Client: My target is a putative CDP-L-6-deoxy-altrose synthase from Gammaproteobacteria: MDQVTISLPPGVIITPLKKIFNPKGNLFHVMKATDPGYFDFGEAYITTINTGEIKGWKKHFEMVLNLIVICGEVEFFIYNESLISTYSIVLSRDNYNRLTIPAGYWVAFKGISDDENIVLNIASIEHASEEAINVSIDSFSLN

The starting design is a 78-residue minibinder: SREAVIRDLEEQIPDAKRALKAQLEENARHAHHHHHHHHHHGGEGETPEDRAHRERMRKARRLRLKLGTLLRLRLRAQ

How does it sit?

Consultant: All structures and binding outcomes here are computed by a model, not measured. The binder's second helix supplies most of the interface. Its L65, K66, T69, L70 and L73 cover a hydrophobic patch formed by target F61, W106, I133 and F140. At one end, binder R58 and R62 form salt bridges with target E62; at the other, binder R72 and R76 pair with target E81. On the first helix, V5 rests against target D138 and S139, while D8 and Q12 hydrogen-bond to the target backbone at S136 and N134.

Client: What happens with L65->F and L70->W in the binder?

Consultant: That design scores far below the start. F65 still meets target F61, and W70 reaches target V135 as well as I133, but binder Q12 loses its hydrogen bond. The larger rings may disturb the fit, though their effects cannot be separated.

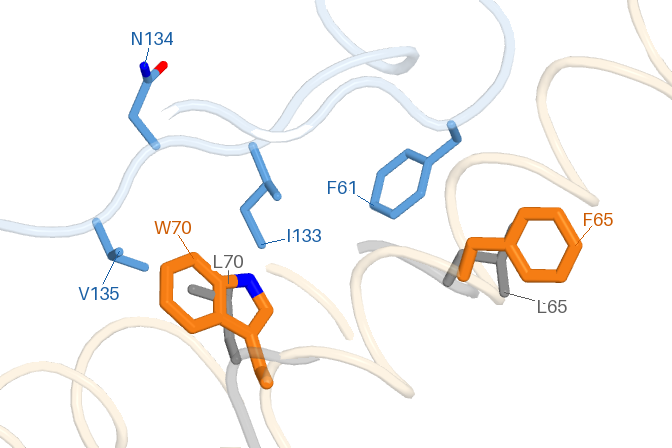
L70->W and L65->F near target F61, I133, N134 and V135, with old side chains gray, new ones orange and target residues blue. In every panel, a dashed line is a polar contact in that particular model; some don't hold up in repeat predictions, and the text doesn't count them.

Client: And R62->K with L70->E?

Consultant: It is predicted to bind far worse, and has no reliable placement. Binder R62 originally pairs with target E62 and E130, while L70 lies against target I133. Lysine shortens the reach and glutamate puts charge beside a hydrophobic residue; either could contribute.

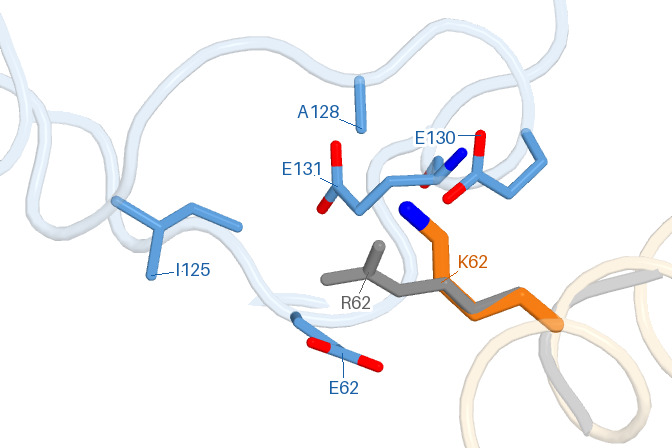
R62->K overlaid on the earlier pose, near target E62, E130 and E131.

Client: What about V5->Y with R62->H?

Consultant: This ranks far lower than the start, with no convincing bound arrangement. Tyrosine may crowd the target loop at D138 and S139, and the short, mostly neutral histidine is unlikely to reproduce arginine's contacts.

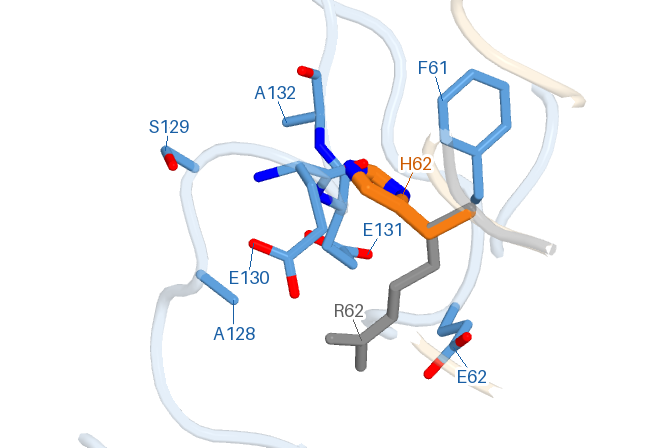
R62->H overlaid on the earlier pose, near target F61, E62, E130 and E131.

Client: And R62->L alone?

Consultant: The predicted effect is positive, and this becomes the running best. Leucine gives up both salt bridges yet still nestles against target E62, E130 and E131. Glutamates have nonpolar stems, so packing against them may matter more here than pairing with their charges.

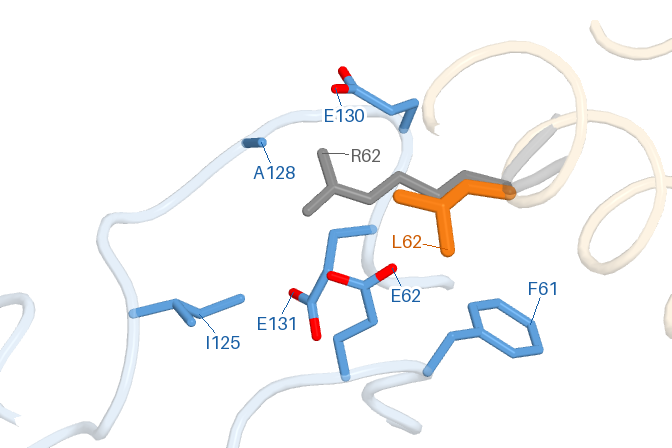
R62->L among target F61, E62, E130 and E131.

Client: Keeping L62, what do K66->R and R74->Y do?

Consultant: Together they score far below the running best, and the pose becomes uncertain. Before the change, binder K66 contacts target F61, E130 and I133 and hydrogen-bonds to the backbone of S129 and A132. Binder R74 has no steady partner. These contacts do not reveal which substitution is responsible.

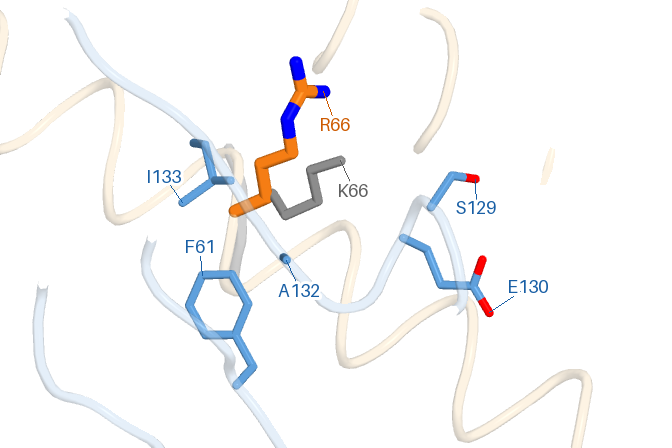
K66->R overlaid on the earlier pose, near target F61, S129, A132 and I133.

Client: How does L70->F fare?

Consultant: It is predicted to be strongly deleterious. Leucine sits against target I133, whereas with phenylalanine the binder cannot be placed confidently. Hydrophobicity alone seems insufficient; a rigid ring probably fits this spot poorly.

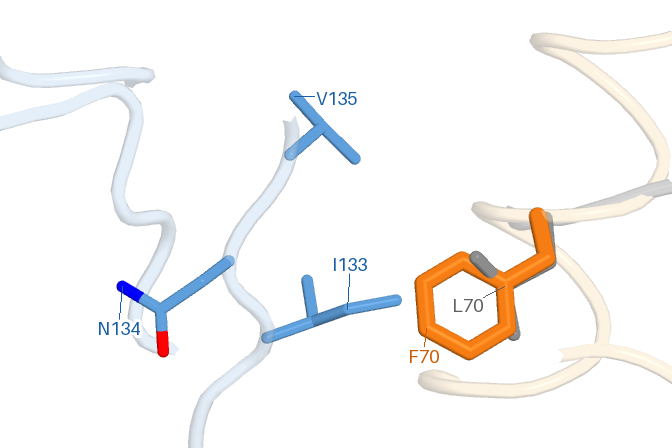
L70->F overlaid on the earlier pose, near target I133, N134 and V135.

Client: What about K66->R with G68->E?

Consultant: This design ranks higher, so both join L62 in the running best. R66 keeps lysine's packing partners and backbone hydrogen bonds, while E68 makes no lasting target contact. Elsewhere, binder D8 gains packing against target S136, and binder L62 against target F61. Arginine may suit the backbone oxygens, and glutamate may stabilize the helix better than glycine, but neither is isolated. Arginine at 66 is evidently acceptable in this combination.

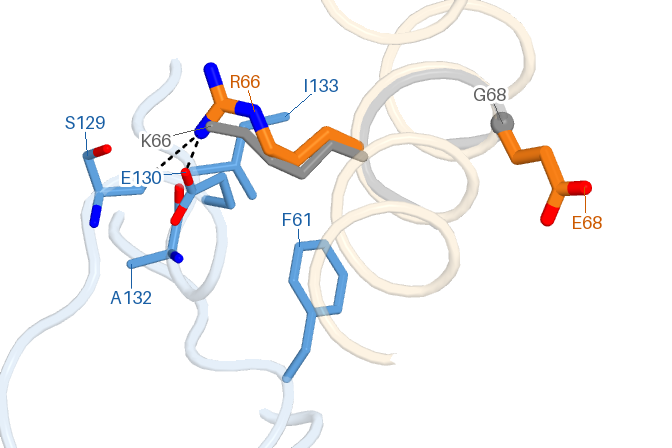
K66->R and G68->E, with target F61, S129, E130, A132 and I133.

Client: From there, what about binder K59->M and L73->Q?

Consultant: The predicted effect is strongly negative, with no dependable pose. Binder K59 had touched target E130, and L73 had covered target W106 and F140. A polar amide plausibly suits those aromatic rings poorly, although losing lysine's charge could also matter.

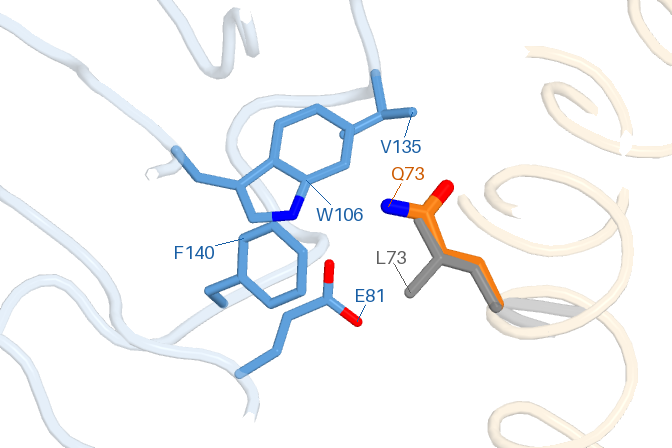
L73->Q overlaid on the earlier pose, near target W106 and F140.

Client: And L9->Y with R66->T?

Consultant: That pair is predicted to bind far worse, and its placement is unresolved. Threonine is probably too short for arginine's hydrogen bonds to target S129 and A132. Tyrosine also adds bulk where L9 only grazes target V135.

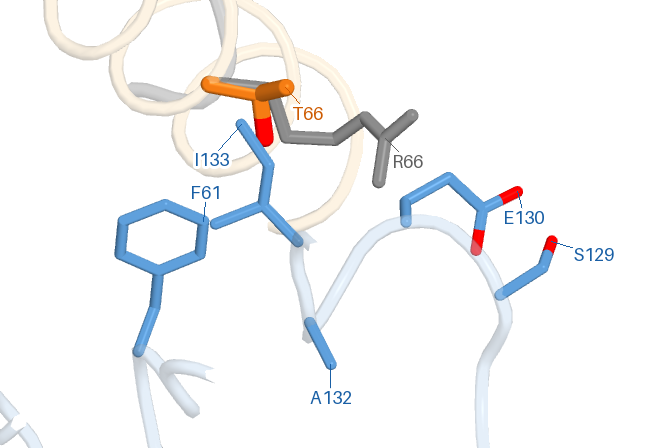
R66->T overlaid on the earlier pose, near target F61, S129, A132 and I133.

Client: What does reversing a charge with R72->D do?

Consultant: It is predicted to be neutral, so R72 stays. Arginine pairs with target E81 but sits near the positive target K59; aspartate instead faces a like charge in E81. Binder R66 also loses its contacts with target S129 and I133. The original salt bridge may be worth little in these mixed surroundings.

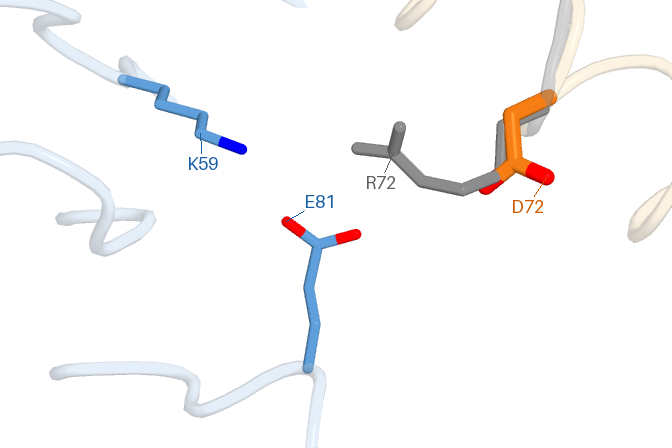
R72->D beside target K59 and E81.

Client: How about Q12->H and K59->F in the binder?

Consultant: The design ranks lower. F59 retains contact with target E130, but H12 drops the hydrogen bond to target N134. Bonds from binder S1 to target D138 and from binder R66 to target A132 also disappear. Those losses may explain the decline, without singling out either substitution.

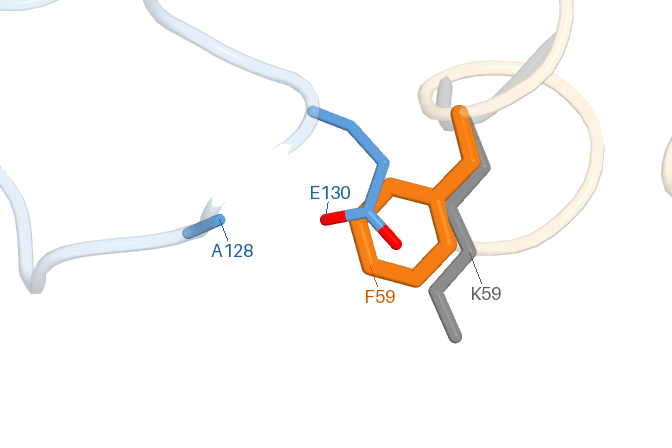
Binder K59->F near target A128 and E130.

Client: And R72->H?

Consultant: It scores about level with the running best and is not kept. Histidine only brushes target E81, giving up the salt bridge but also the unfavorable approach to target K59. The two may cancel.

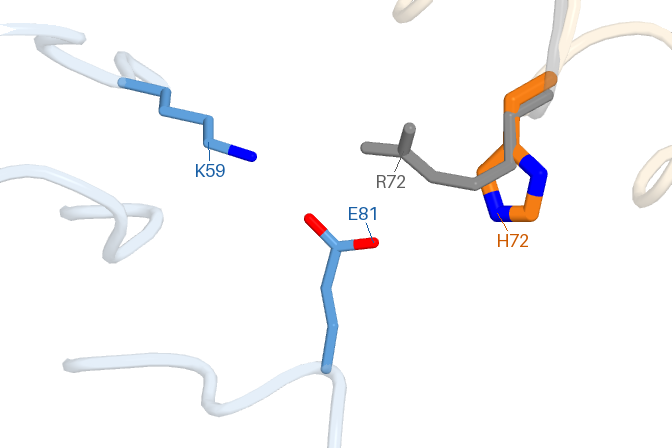
R72->H beside target K59 and E81.

Client: What does L70->E do by itself?

Consultant: It scores far below the running best. Glutamate still lies against target I133, probably an unfavorable place for a charge. Binder T69 gains contact with target F61, but S1, V5 and D8 lose contacts at target D138 and S136, suggesting the disturbance spreads to the first helix.

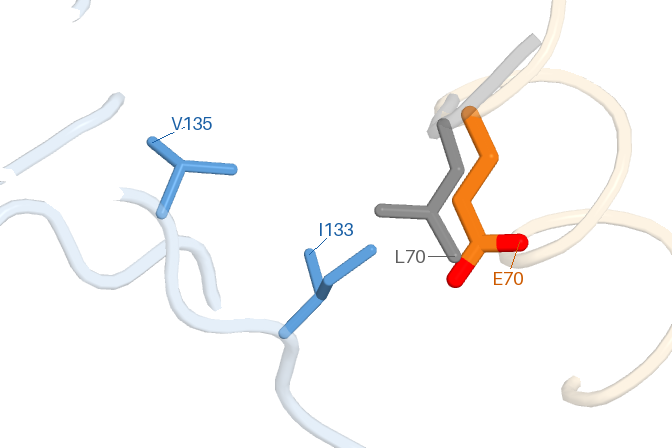
L70->E near target I133 and V135.

Client: What about L63->F with R66->D?

Consultant: They are predicted to be strongly deleterious, leaving no trustworthy pose. Both original residues touch target E130. Aspartate brings a like charge toward it and cannot donate arginine's hydrogen bonds, while phenylalanine's share is unclear.

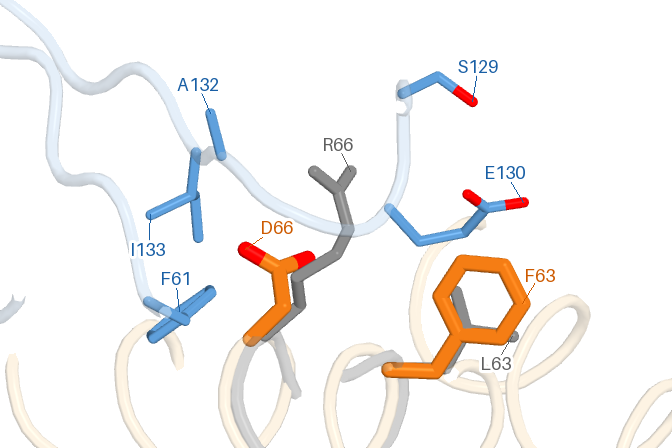
R66->D and L63->F overlaid on the earlier pose, near target F61, S129, E130 and A132.

Client: And R66->D with A4->I instead?

Consultant: This also ranks far lower, again without a settled placement. Binder A4 had only skimmed target D138. Aspartate at 66 is common to both designs and is the likelier cause, though it never appears alone.

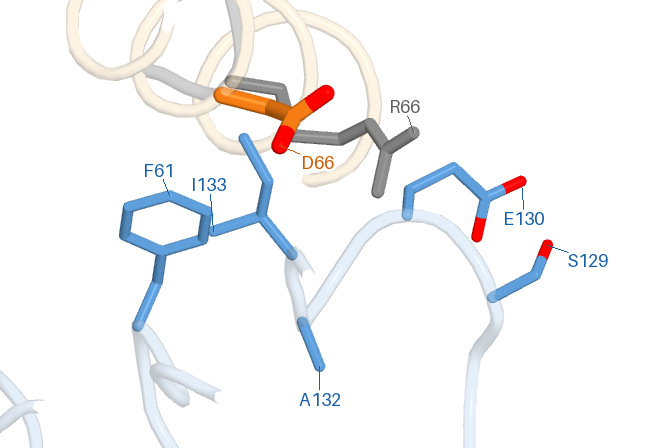
R66->D overlaid on the earlier pose, near target F61, S129, E130 and A132.

Client: How do L9->F and L65->M fare?

Consultant: Their predicted effect is neutral, and neither is carried forward. F9 makes fuller contact with target V135, and flexible M65 preserves contact with target F61. Binder S1 loses its hydrogen bond, perhaps offsetting the added packing.

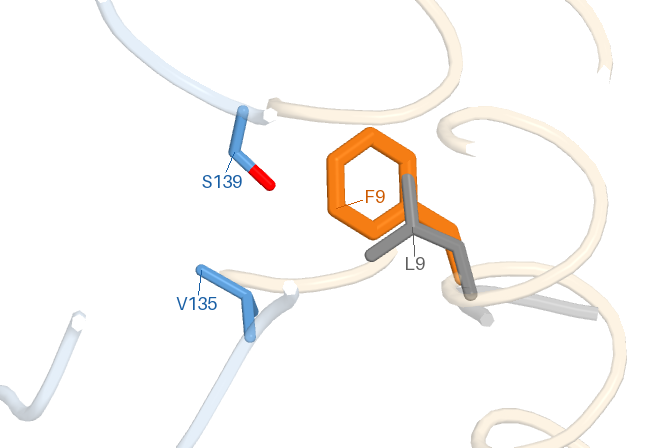
L9->F near target V135 and S139.

Client: And A4->R with L65->M?

Consultant: The design ranks about the same, so the running best stands. R4 turns a glancing contact with target D138 into a salt bridge, and M65 again meets target F61. A charge pair at the rim may add little because water competes for both partners.

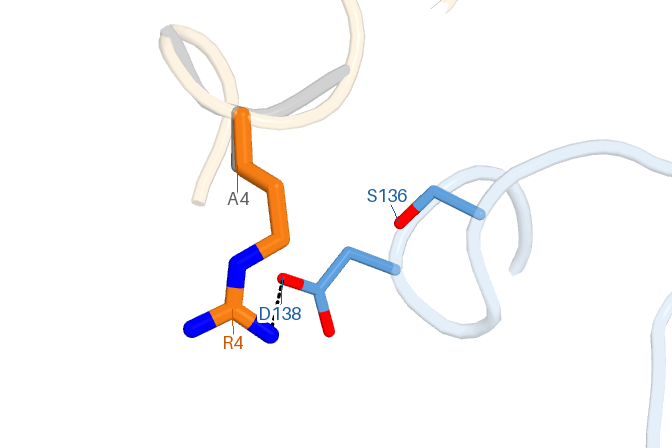
A4->R near target S136 and D138.

Client: What about R72->Y?

Consultant: It is predicted to bind about equally well and is not adopted. Tyrosine hardly reaches target E81. Binder R76 trades its salt bridge with E81 for a hydrogen bond to target Y79, and binder R66 loses contact with target S129 and I133. The contacts alone do not explain why this costs so little.

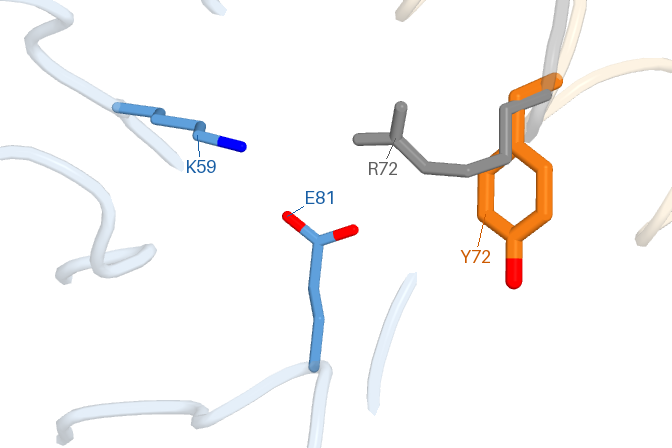
R72->Y beside target K59 and E81.

Client: Which design is best overall?

Consultant: The one carrying R62->L, K66->R and G68->E, which scores far above the start and has a confidently predicted interface: SREAVIRDLEEQIPDAKRALKAQLEENARHAHHHHHHHHHHGGEGETPEDRAHRERMRKARLLRLRLETLLRLRLRAQ

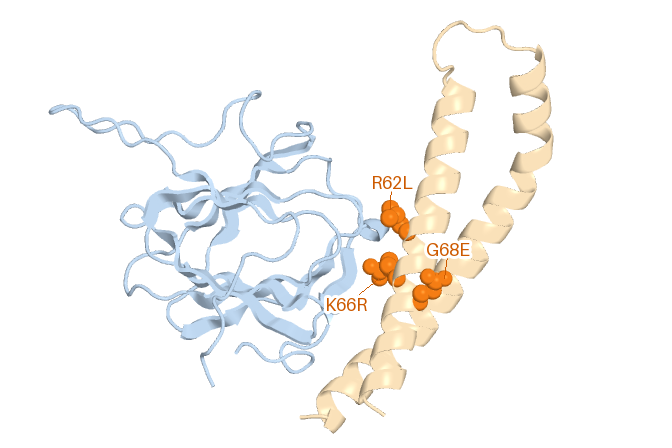
The final complex, with the target pale blue, the binder pale orange and the substituted side chains L62, R66 and E68 as orange spheres.

Client: So what does this target want from a binder?

Consultant: The predictions favor a helix that lays moderately sized, largely nonpolar side chains across target F61, W106, I133 and F140. Leucine at binder position 70 is the clearest preference, since both phenylalanine and glutamate rank far lower. Leucine also beats arginine at 62, despite its acidic neighbors. Evidence from paired substitutions supports leucine at 73, leucine or methionine at 65, and a long, positive hydrogen-bond donor at 66, best as arginine alongside E68.

The predictions also lean toward preserving binder Q12's bond to the target backbone and avoiding short or acidic residues at 66. Position 72 tolerates varied chemistry, and extra contacts from positions 4 and 9 bring no evident gain in the pairs tried. Above all, they argue against bulky rings or negative charge at 70, facing target I133.